# Designing a nanobody against a LysR family regulator

The target is a LysR family transcriptional regulator from Marinilabiliales, possibly a single domain of it: MTEVELHIHVNKDGKLLVTPERIHLLRLIEETGSLLTASKQVGVSYNKAWKMIDAMNSISSSPVVSKQRGGSGGGGAVVTDFGRLILDEYAVMEKVVSQFTQKFNAEINM

The starting nanobody, numbered sequentially rather than by an antibody scheme: QVQLVESGGGVVQAGGSLRLSCAASGSSFRILIMAWYRQAPGNVRRLVAAIIVPNGDANYEDSVRGRFTISRDNAENTVSLQMNSLKPEDTAIYYCNVWYLEPGSIKVRRSWGQGTQVTVSS

This is the structural model for those sequences.
Amino acid sequence: MTEVELHIHVNKDGKLLVTPERIHLLRLIEETGSLLTASKQVGVSYNKAWKMIDAMNSISSSPVVSKQRGGSGGGGAVVTDFGRLILDEYAVMEKVVSQFTQKFNAEINM
Amino acid sequence: QVQLVESGGGVVQAGGSLRLSCAASGSSFRILIMAWYRQAPGNVRRLVAAIIVPNGDANYEDSVRGRFTISRDNAENTVSLQMNSLKPEDTAIYYCNVWYLEPGSIKVRRSWGQGTQVTVSS
Repeated sequence: MTEVELHIHVNKDGKLLVTPERIHLLRLIEETGSLLTASKQVGVSYNKAWKMIDAMNSISSSPVVSKQRGGSGGGGAVVTDFGRLILDEYAVMEKVVSQFTQKFNAEINM
Repeated sequence: QVQLVESGGGVVQAGGSLRLSCAASGSSFRILIMAWYRQAPGNVRRLVAAIIVPNGDANYEDSVRGRFTISRDNAENTVSLQMNSLKPEDTAIYYCNVWYLEPGSIKVRRSWGQGTQVTVSS
């Protein structure tokens, strides 16, 4: 069966700000409050997860995730209000892309 | 270019209701999303509700789910936000926003309204 699959990447100033993997990490940080726990569930090393957060924070106009002292798993991580904006807008974009994907799959002949 | 005109803001007591309206106008464009955002002083502008065109699916911020209803008038290119059970925390400037395509383009554009103040007193 031939299927179209669409993915959303968001660039800012020519740099990759948001990807499906980064969104997945942010959602898990919000659920767990812990970068370490979130990294394990995403399936990446703690260091890689931290680099993903650092990349987003350095590219965006405001911090996406902030550090909090005393959090579980070696320091807390909190998705900021700006991070919530990113999550909300990405979710709306996912719904639009899903509708186009369904339309393409209904009409594809290859 | 899409132009947006908002109306319906004002002052209301906690527990009351308001209905915001936003009319989109302009030549030949294809709307993808019609949305309401809000911004309280000192805060990031936040998405409140969005309607996904063409199938009409609605998306809501958790704090307003069950109290606010976004709707679209198919004939008028108008989006409305019915706000019930209003709380002081809902006090903000509310902005209409559309995401759209110009004719012959796949580049997504956005237009913003000027904003309308909603004030909920206790």

Nothing here is measured, as every structure and outcome comes from computational prediction.

## The loops over target V92, M93 and V96

Problem: How does the I33A+W99L candidate compare with the starting design in predicted affinity?

Solution: It is predicted to outperform it. In CDR1, binder I33 rests against target V92 and V96, which alanine only grazes. In CDR3, leucine keeps the tryptophan's contact with target M93. Binder L32, Y37 and R46 gain packing against target V96, L85 and R84, respectively. Meanwhile, binder Y37 loses its hydrogen bond to target E89, and binder A50 and N59 ease off target V92.

Smaller side chains may let the nanobody settle differently on this helical surface, though neither mutation can be credited alone. This candidate becomes the running best.

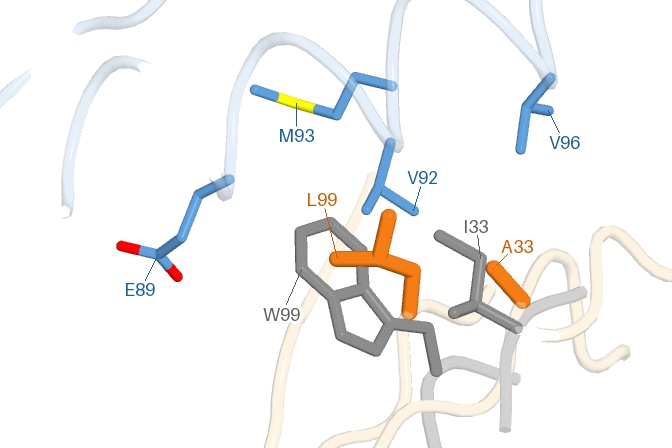
I33A+W99L with target E89, V92, M93 and V96; close-ups show old side chains in gray, new ones in orange and target residues in blue. Here and below, any dashes link polar atoms that lie close in one sampled model; the description keeps to bonds found in a majority of the models.

Problem: Is A50I+I52T expected to bring a gain in affinity?

Solution: No, predicted affinity drops sharply. In CDR2, binder A50 brushes target V92, while binder I52 lies against target K95, V96 and Q99. The mutant cannot be placed reliably, so its contacts are unknown. Isoleucine may crowd position 50, or the smaller, polar threonine may give up useful packing. Neither is kept.

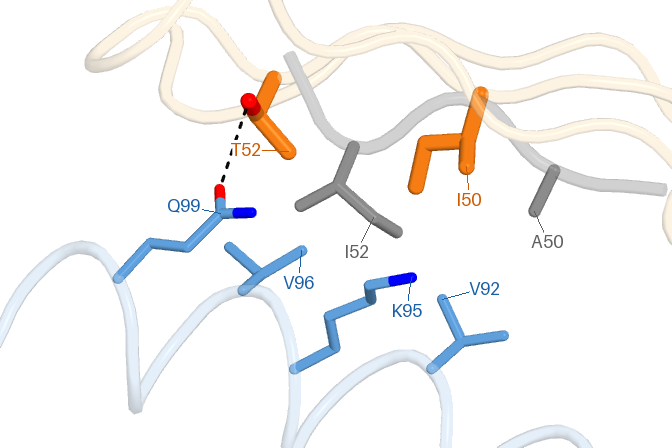
A50I+I52T with target V92, K95, V96 and Q99.

## CDR2 and target Q99

Problem: How is predicted binding affected by N55D+V108F?

Solution: Negatively. Aspartate preserves binder N55's packing and backbone hydrogen bond with target Q99 and adds a salt bridge to target K103. In CDR3, binder V108 has no lasting contact, whereas phenylalanine reaches target M93 and V97. Binder N59 also gains a hydrogen bond to target K95. These apparently helpful contacts do not explain the decline, and the running best stands.

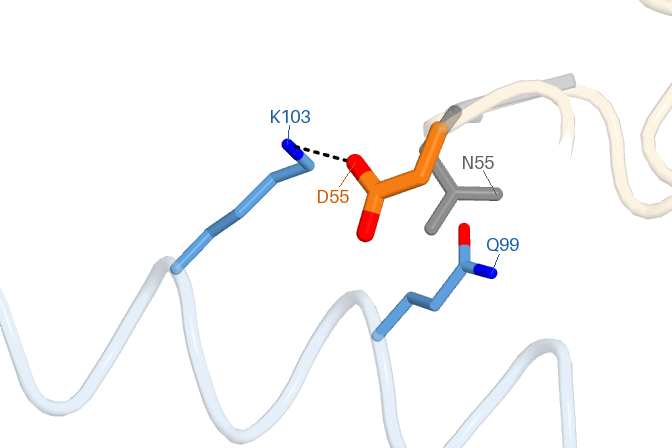
N55D with target Q99 and K103.

Problem: In which direction does A33G+N55I push predicted binding?

Solution: Steeply downward. Beforehand, binder A33 lightly touches target V92 and V96, and binder N55 engages target Q99. Afterward, no dependable arrangement emerges. Glycine could loosen CDR1, or isoleucine, which branches close to the backbone, could distort CDR2. Both are dropped.

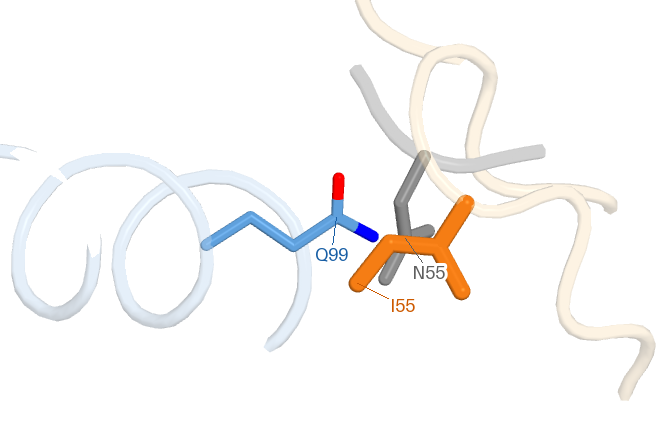
N55I beside target Q99.

Problem: How does P54L+A58L measure up to the running best in modelled affinity?

Solution: It falls short in the prediction. Binder P54 contacts target Q99 and F100, but leucine here retains only Q99. Binder position 58, also in CDR2, has no stable contact with either side chain. In the framework, binder V44 loses its packing against target L85. The reduced hydrophobic contact may account for the result, and the candidate is set aside.

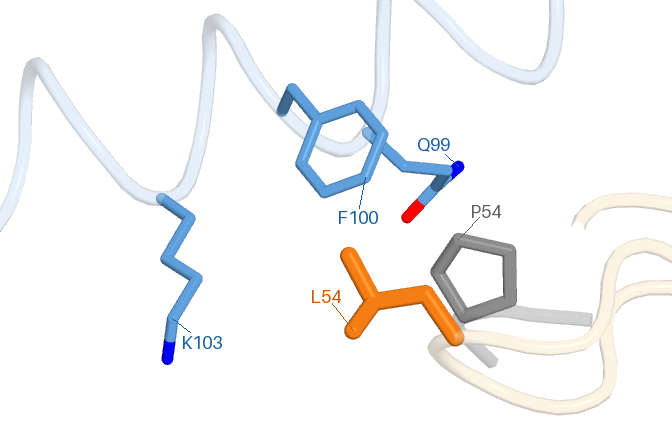
P54L with target Q99, F100 and K103.

Problem: Does A33L+N55Q raise predicted affinity?

Solution: No, it is expected to lower affinity greatly. Both mutations enlarge a binder side chain, A33 near target V92 and V96, and N55 against target Q99. The resulting complex is too uncertain to read. Crowding is a plausible cause, but the pair does not reveal where. The running best is unchanged.

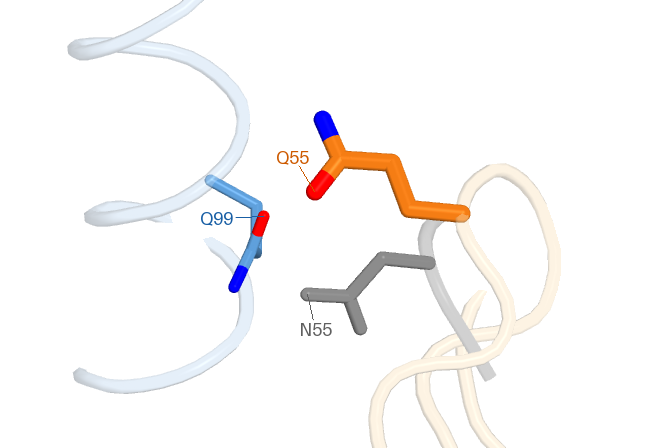
N55Q beside target Q99.

## CDR1, CDR3 and the stretch from target E89 to F100

Problem: What does L32H+L99Y do to modelled binding?

Solution: It weakens it, according to the prediction. Binder L32 sits against target V96 and F100, and binder L99 against target M93, all hydrophobic pairings. The mutant has no trustworthy placement. Histidine and tyrosine bring rigid rings and polar groups, which may suit this surface less well than leucine. Both leucines stay.

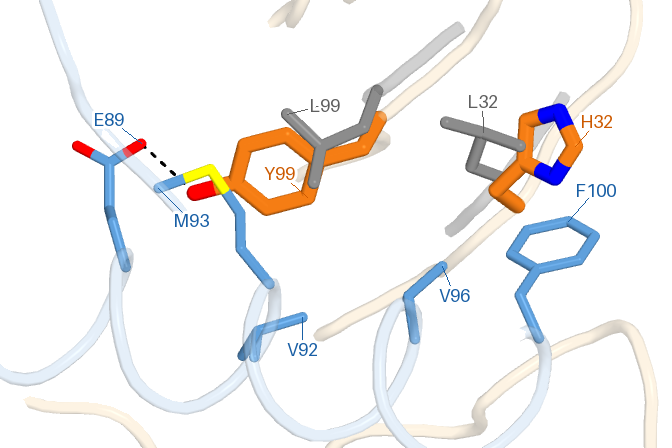
L32H+L99Y with target E89, V92, M93, V96 and F100.

Problem: Which way does L32F+L99R move predicted binding?

Solution: Far downward. The same leucines are replaced, and again the new contacts cannot be established. Phenylalanine is hydrophobic but may be too bulky beside target V96 and F100. Arginine could put a charge against target M93, which would be costly to bury. Neither mutation carries forward.

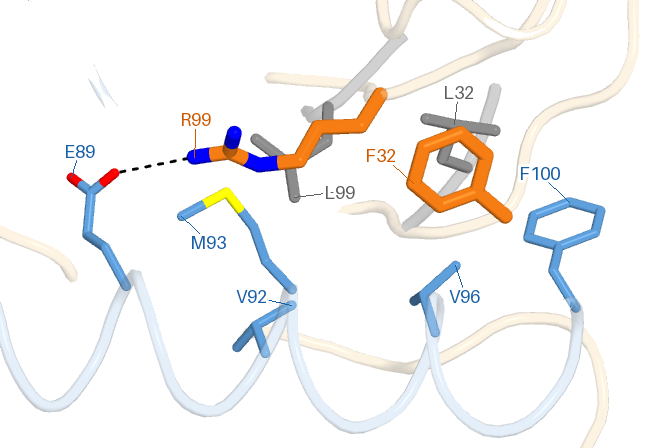
L32F+L99R with target E89, V92, M93, V96 and F100.

Problem: How does the expected affinity of F29V+V108M compare with that of the running best?

Solution: It comes out ahead in the prediction. Binder position 29 in CDR1 has no persistent contact before or after. At binder position 108, methionine reaches target M93, which valine does not. Binder R46 also gains packing against target D88, and binder R110 against target E89. A long, flexible side chain plausibly extends the hydrophobic interface, although F29V may contribute indirectly. Both mutations join the running best.

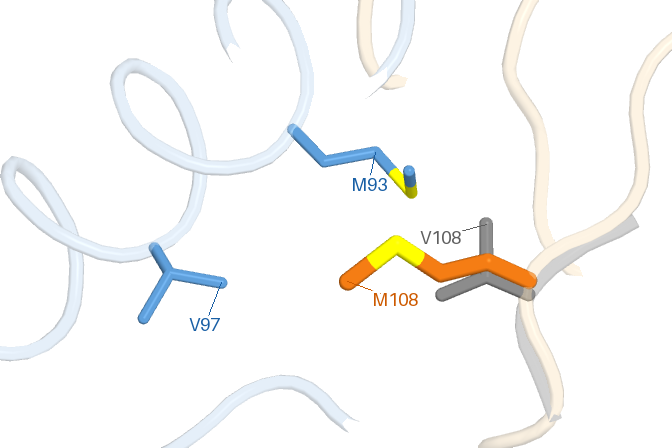
V108M with target M93 and V97.

Problem: Is D57E+R110P a gain-of-affinity pair in the model?

Solution: Yes, predicted affinity improves. In CDR2, glutamate maintains binder D57's hydrogen bond to target Q99. In CDR3, binder R110 gives up packing and a salt bridge with target E89, which proline merely skims. Binder W112 now leans on that glutamate, and binder N55 adds a hydrogen bond to target Q99.

Proline may steady CDR3, or the longer acid may arrange CDR2 more favorably. Either way, the salt bridge appears dispensable here. Both mutations are kept.

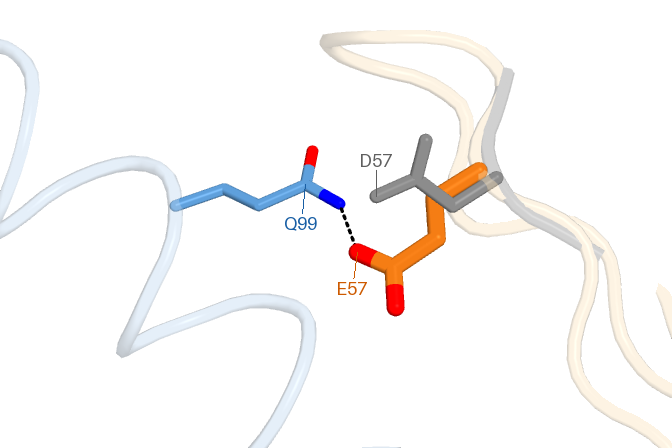
D57E beside target Q99.

## The loops around target Q99, F100 and K103

Problem: How does predicted binding respond to L32F+I52P?

Solution: Very negatively. Binder L32 and I52 together cover target K95, V96, Q99 and F100, and replacing them leaves no convincing bound structure. Proline restricts the backbone and removes its amide hydrogen, which may disturb CDR2, while phenylalanine may again fit poorly. The running best holds.

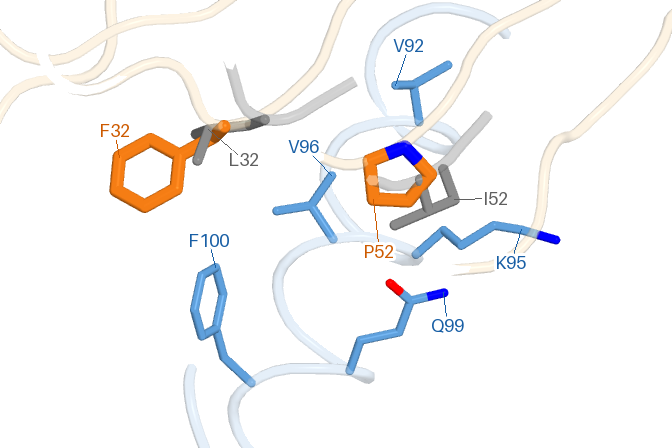
L32F+I52P with target V92, K95, V96, Q99 and F100.

Problem: In which direction does P54L+N55Y shift modelled binding?

Solution: Upward. Binder P54 at this stage contacts only target F100, whereas leucine spans target Q99, F100 and K103. Tyrosine keeps binder N55's packing and backbone hydrogen bond with target Q99, though the additional hydrogen bond disappears. Binder A50 and L99 both close in on target V92.

Broader nonpolar packing may explain the gain. P54L also appears in an earlier losing candidate, so its partner mutation or the intervening changes probably matter. This pair is adopted.

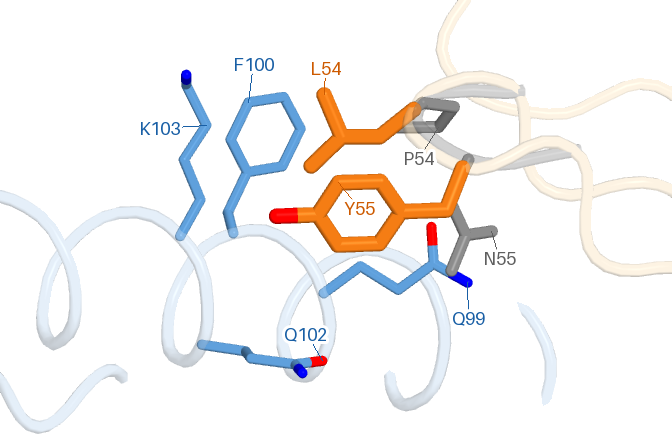
P54L+N55Y with target Q99, F100, Q102 and K103.

Problem: Where does L32G+Y55I stand against the running best in predicted affinity?

Solution: It falls far short. Glycine loses binder L32's contact with target F100 and scarcely reaches target V96. Isoleucine still touches target Q99 but lacks binder Y55's backbone hydrogen bond. Binder L54 also leaves target K103, and binder E57 loses its hydrogen bond to target Q99. New packing between binder M108 and target V96 apparently cannot offset the losses across CDR1 and CDR2. The candidate is discarded.

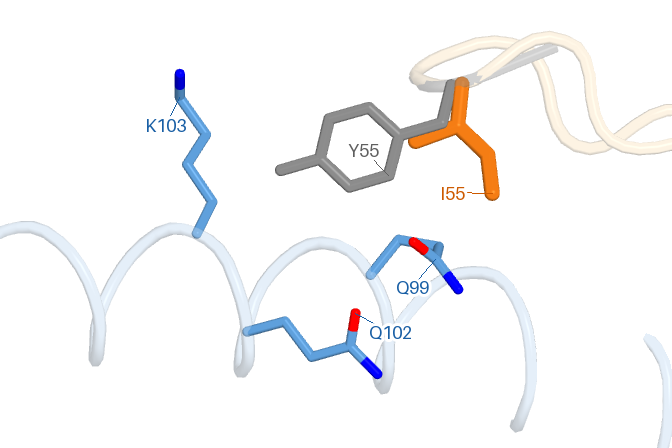
Y55I with target Q99, Q102 and K103.

Problem: Is a gain in affinity predicted for G56N+K107I?

Solution: No, computed affinity is about the same. Binder positions 56 in CDR2 and 107 in CDR3 make no sustained target contact with either the old or the new side chains, which fits the neutral result. The running best remains.

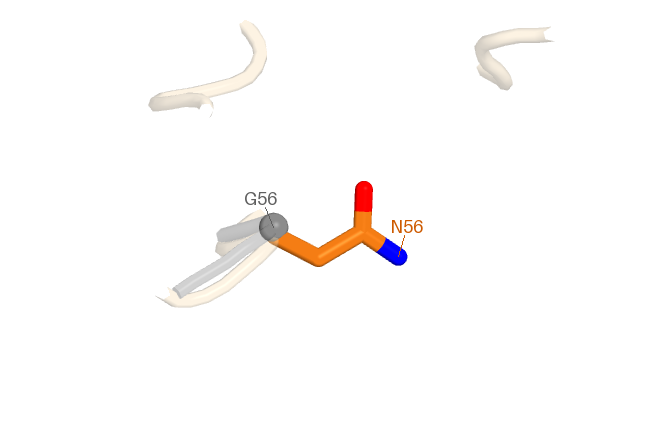
G56N, with no target residue near enough to draw.

Problem: How is computed binding affected by Y55I+E57Y?

Solution: Negatively, and by a wide margin. Binder Y55 and E57 both hydrogen-bond to target Q99, the former through the backbone. The mutant's position on the target is unresolved, but disruption around that glutamine is a reasonable guess. Every candidate with binder I55 fares much worse, which casts suspicion on it, although it never appears alone. Neither mutation is retained.

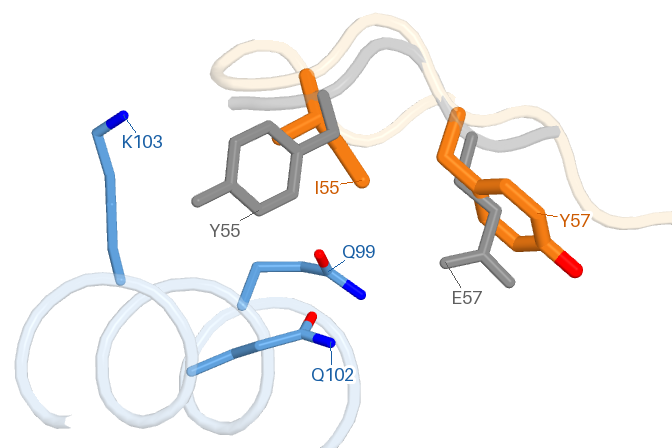
Y55I+E57Y with target Q99, Q102 and K103.

Problem: Which way does R30D+G56N push predicted binding?

Solution: Neither way; it stays roughly put. In CDR1, aspartate loses binder R30's faint contact with target F100, and binder position 56 still has no regular partner. Binder A50 and L99 also lose their packing against target V92, suggesting that those contacts are not decisive. The mutations are not carried forward.

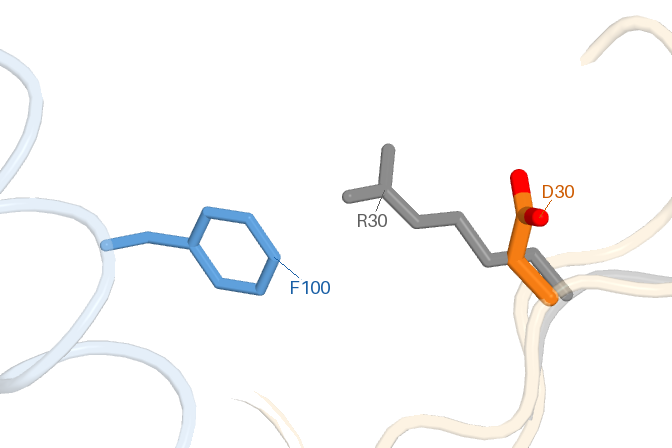
R30D near target F100.

## The whole interface

The overall best design carries F29V+I33A+P54L+N55Y+D57E+W99L+V108M+R110P. It is predicted to bind far better than the starting nanobody, and its interface is modelled with confidence.

Its sequence: QVQLVESGGGVVQAGGSLRLSCAASGSSVRILAMAWYRQAPGNVRRLVAAIIVLYGEANYEDSVRGRFTISRDNAENTVSLQMNSLKPEDTAIYYCNVLYLEPGSIKMRPSWGQGTQVTVSS

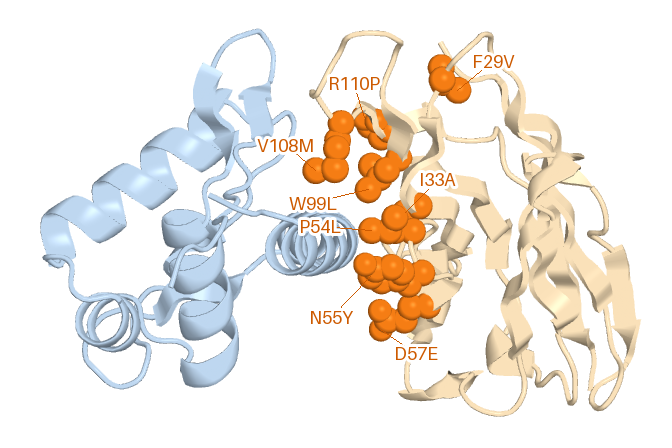
The final complex, with the target in pale blue, the binder in pale orange and side chains that differ from the start as orange spheres.

The predictions favor aliphatic side chains over the target's hydrophobic strip of V92, M93, V96 and F100. Binder L32, I52, L54 and L99 cover it, joined by the flexible M108, while binder positions 33 and 50 stay small as alanine.

Around target Q99, they favor a CDR2 that combines packing with hydrogen bonding, through the backbone at binder Y55 and through binder E57. At the other end, the framework supplies aromatic, aliphatic and charged partners. Binder Y37, V44, L47 and W112 lie along target D81, L85, D88 and E89, and binder R46 forms a salt bridge with target D88 despite the nearby positive charge of target R84.

The predictions disfavor candidates with rings or glycine at binder position 32, glycine or leucine at 33, threonine or proline at 52, isoleucine at 55, and tyrosine or arginine at 99. Because all mutations come in pairs, each of these warnings is tentative. Overall, well-fitted packing and preserved hydrogen bonding to target Q99 appear to matter more than extra salt bridges.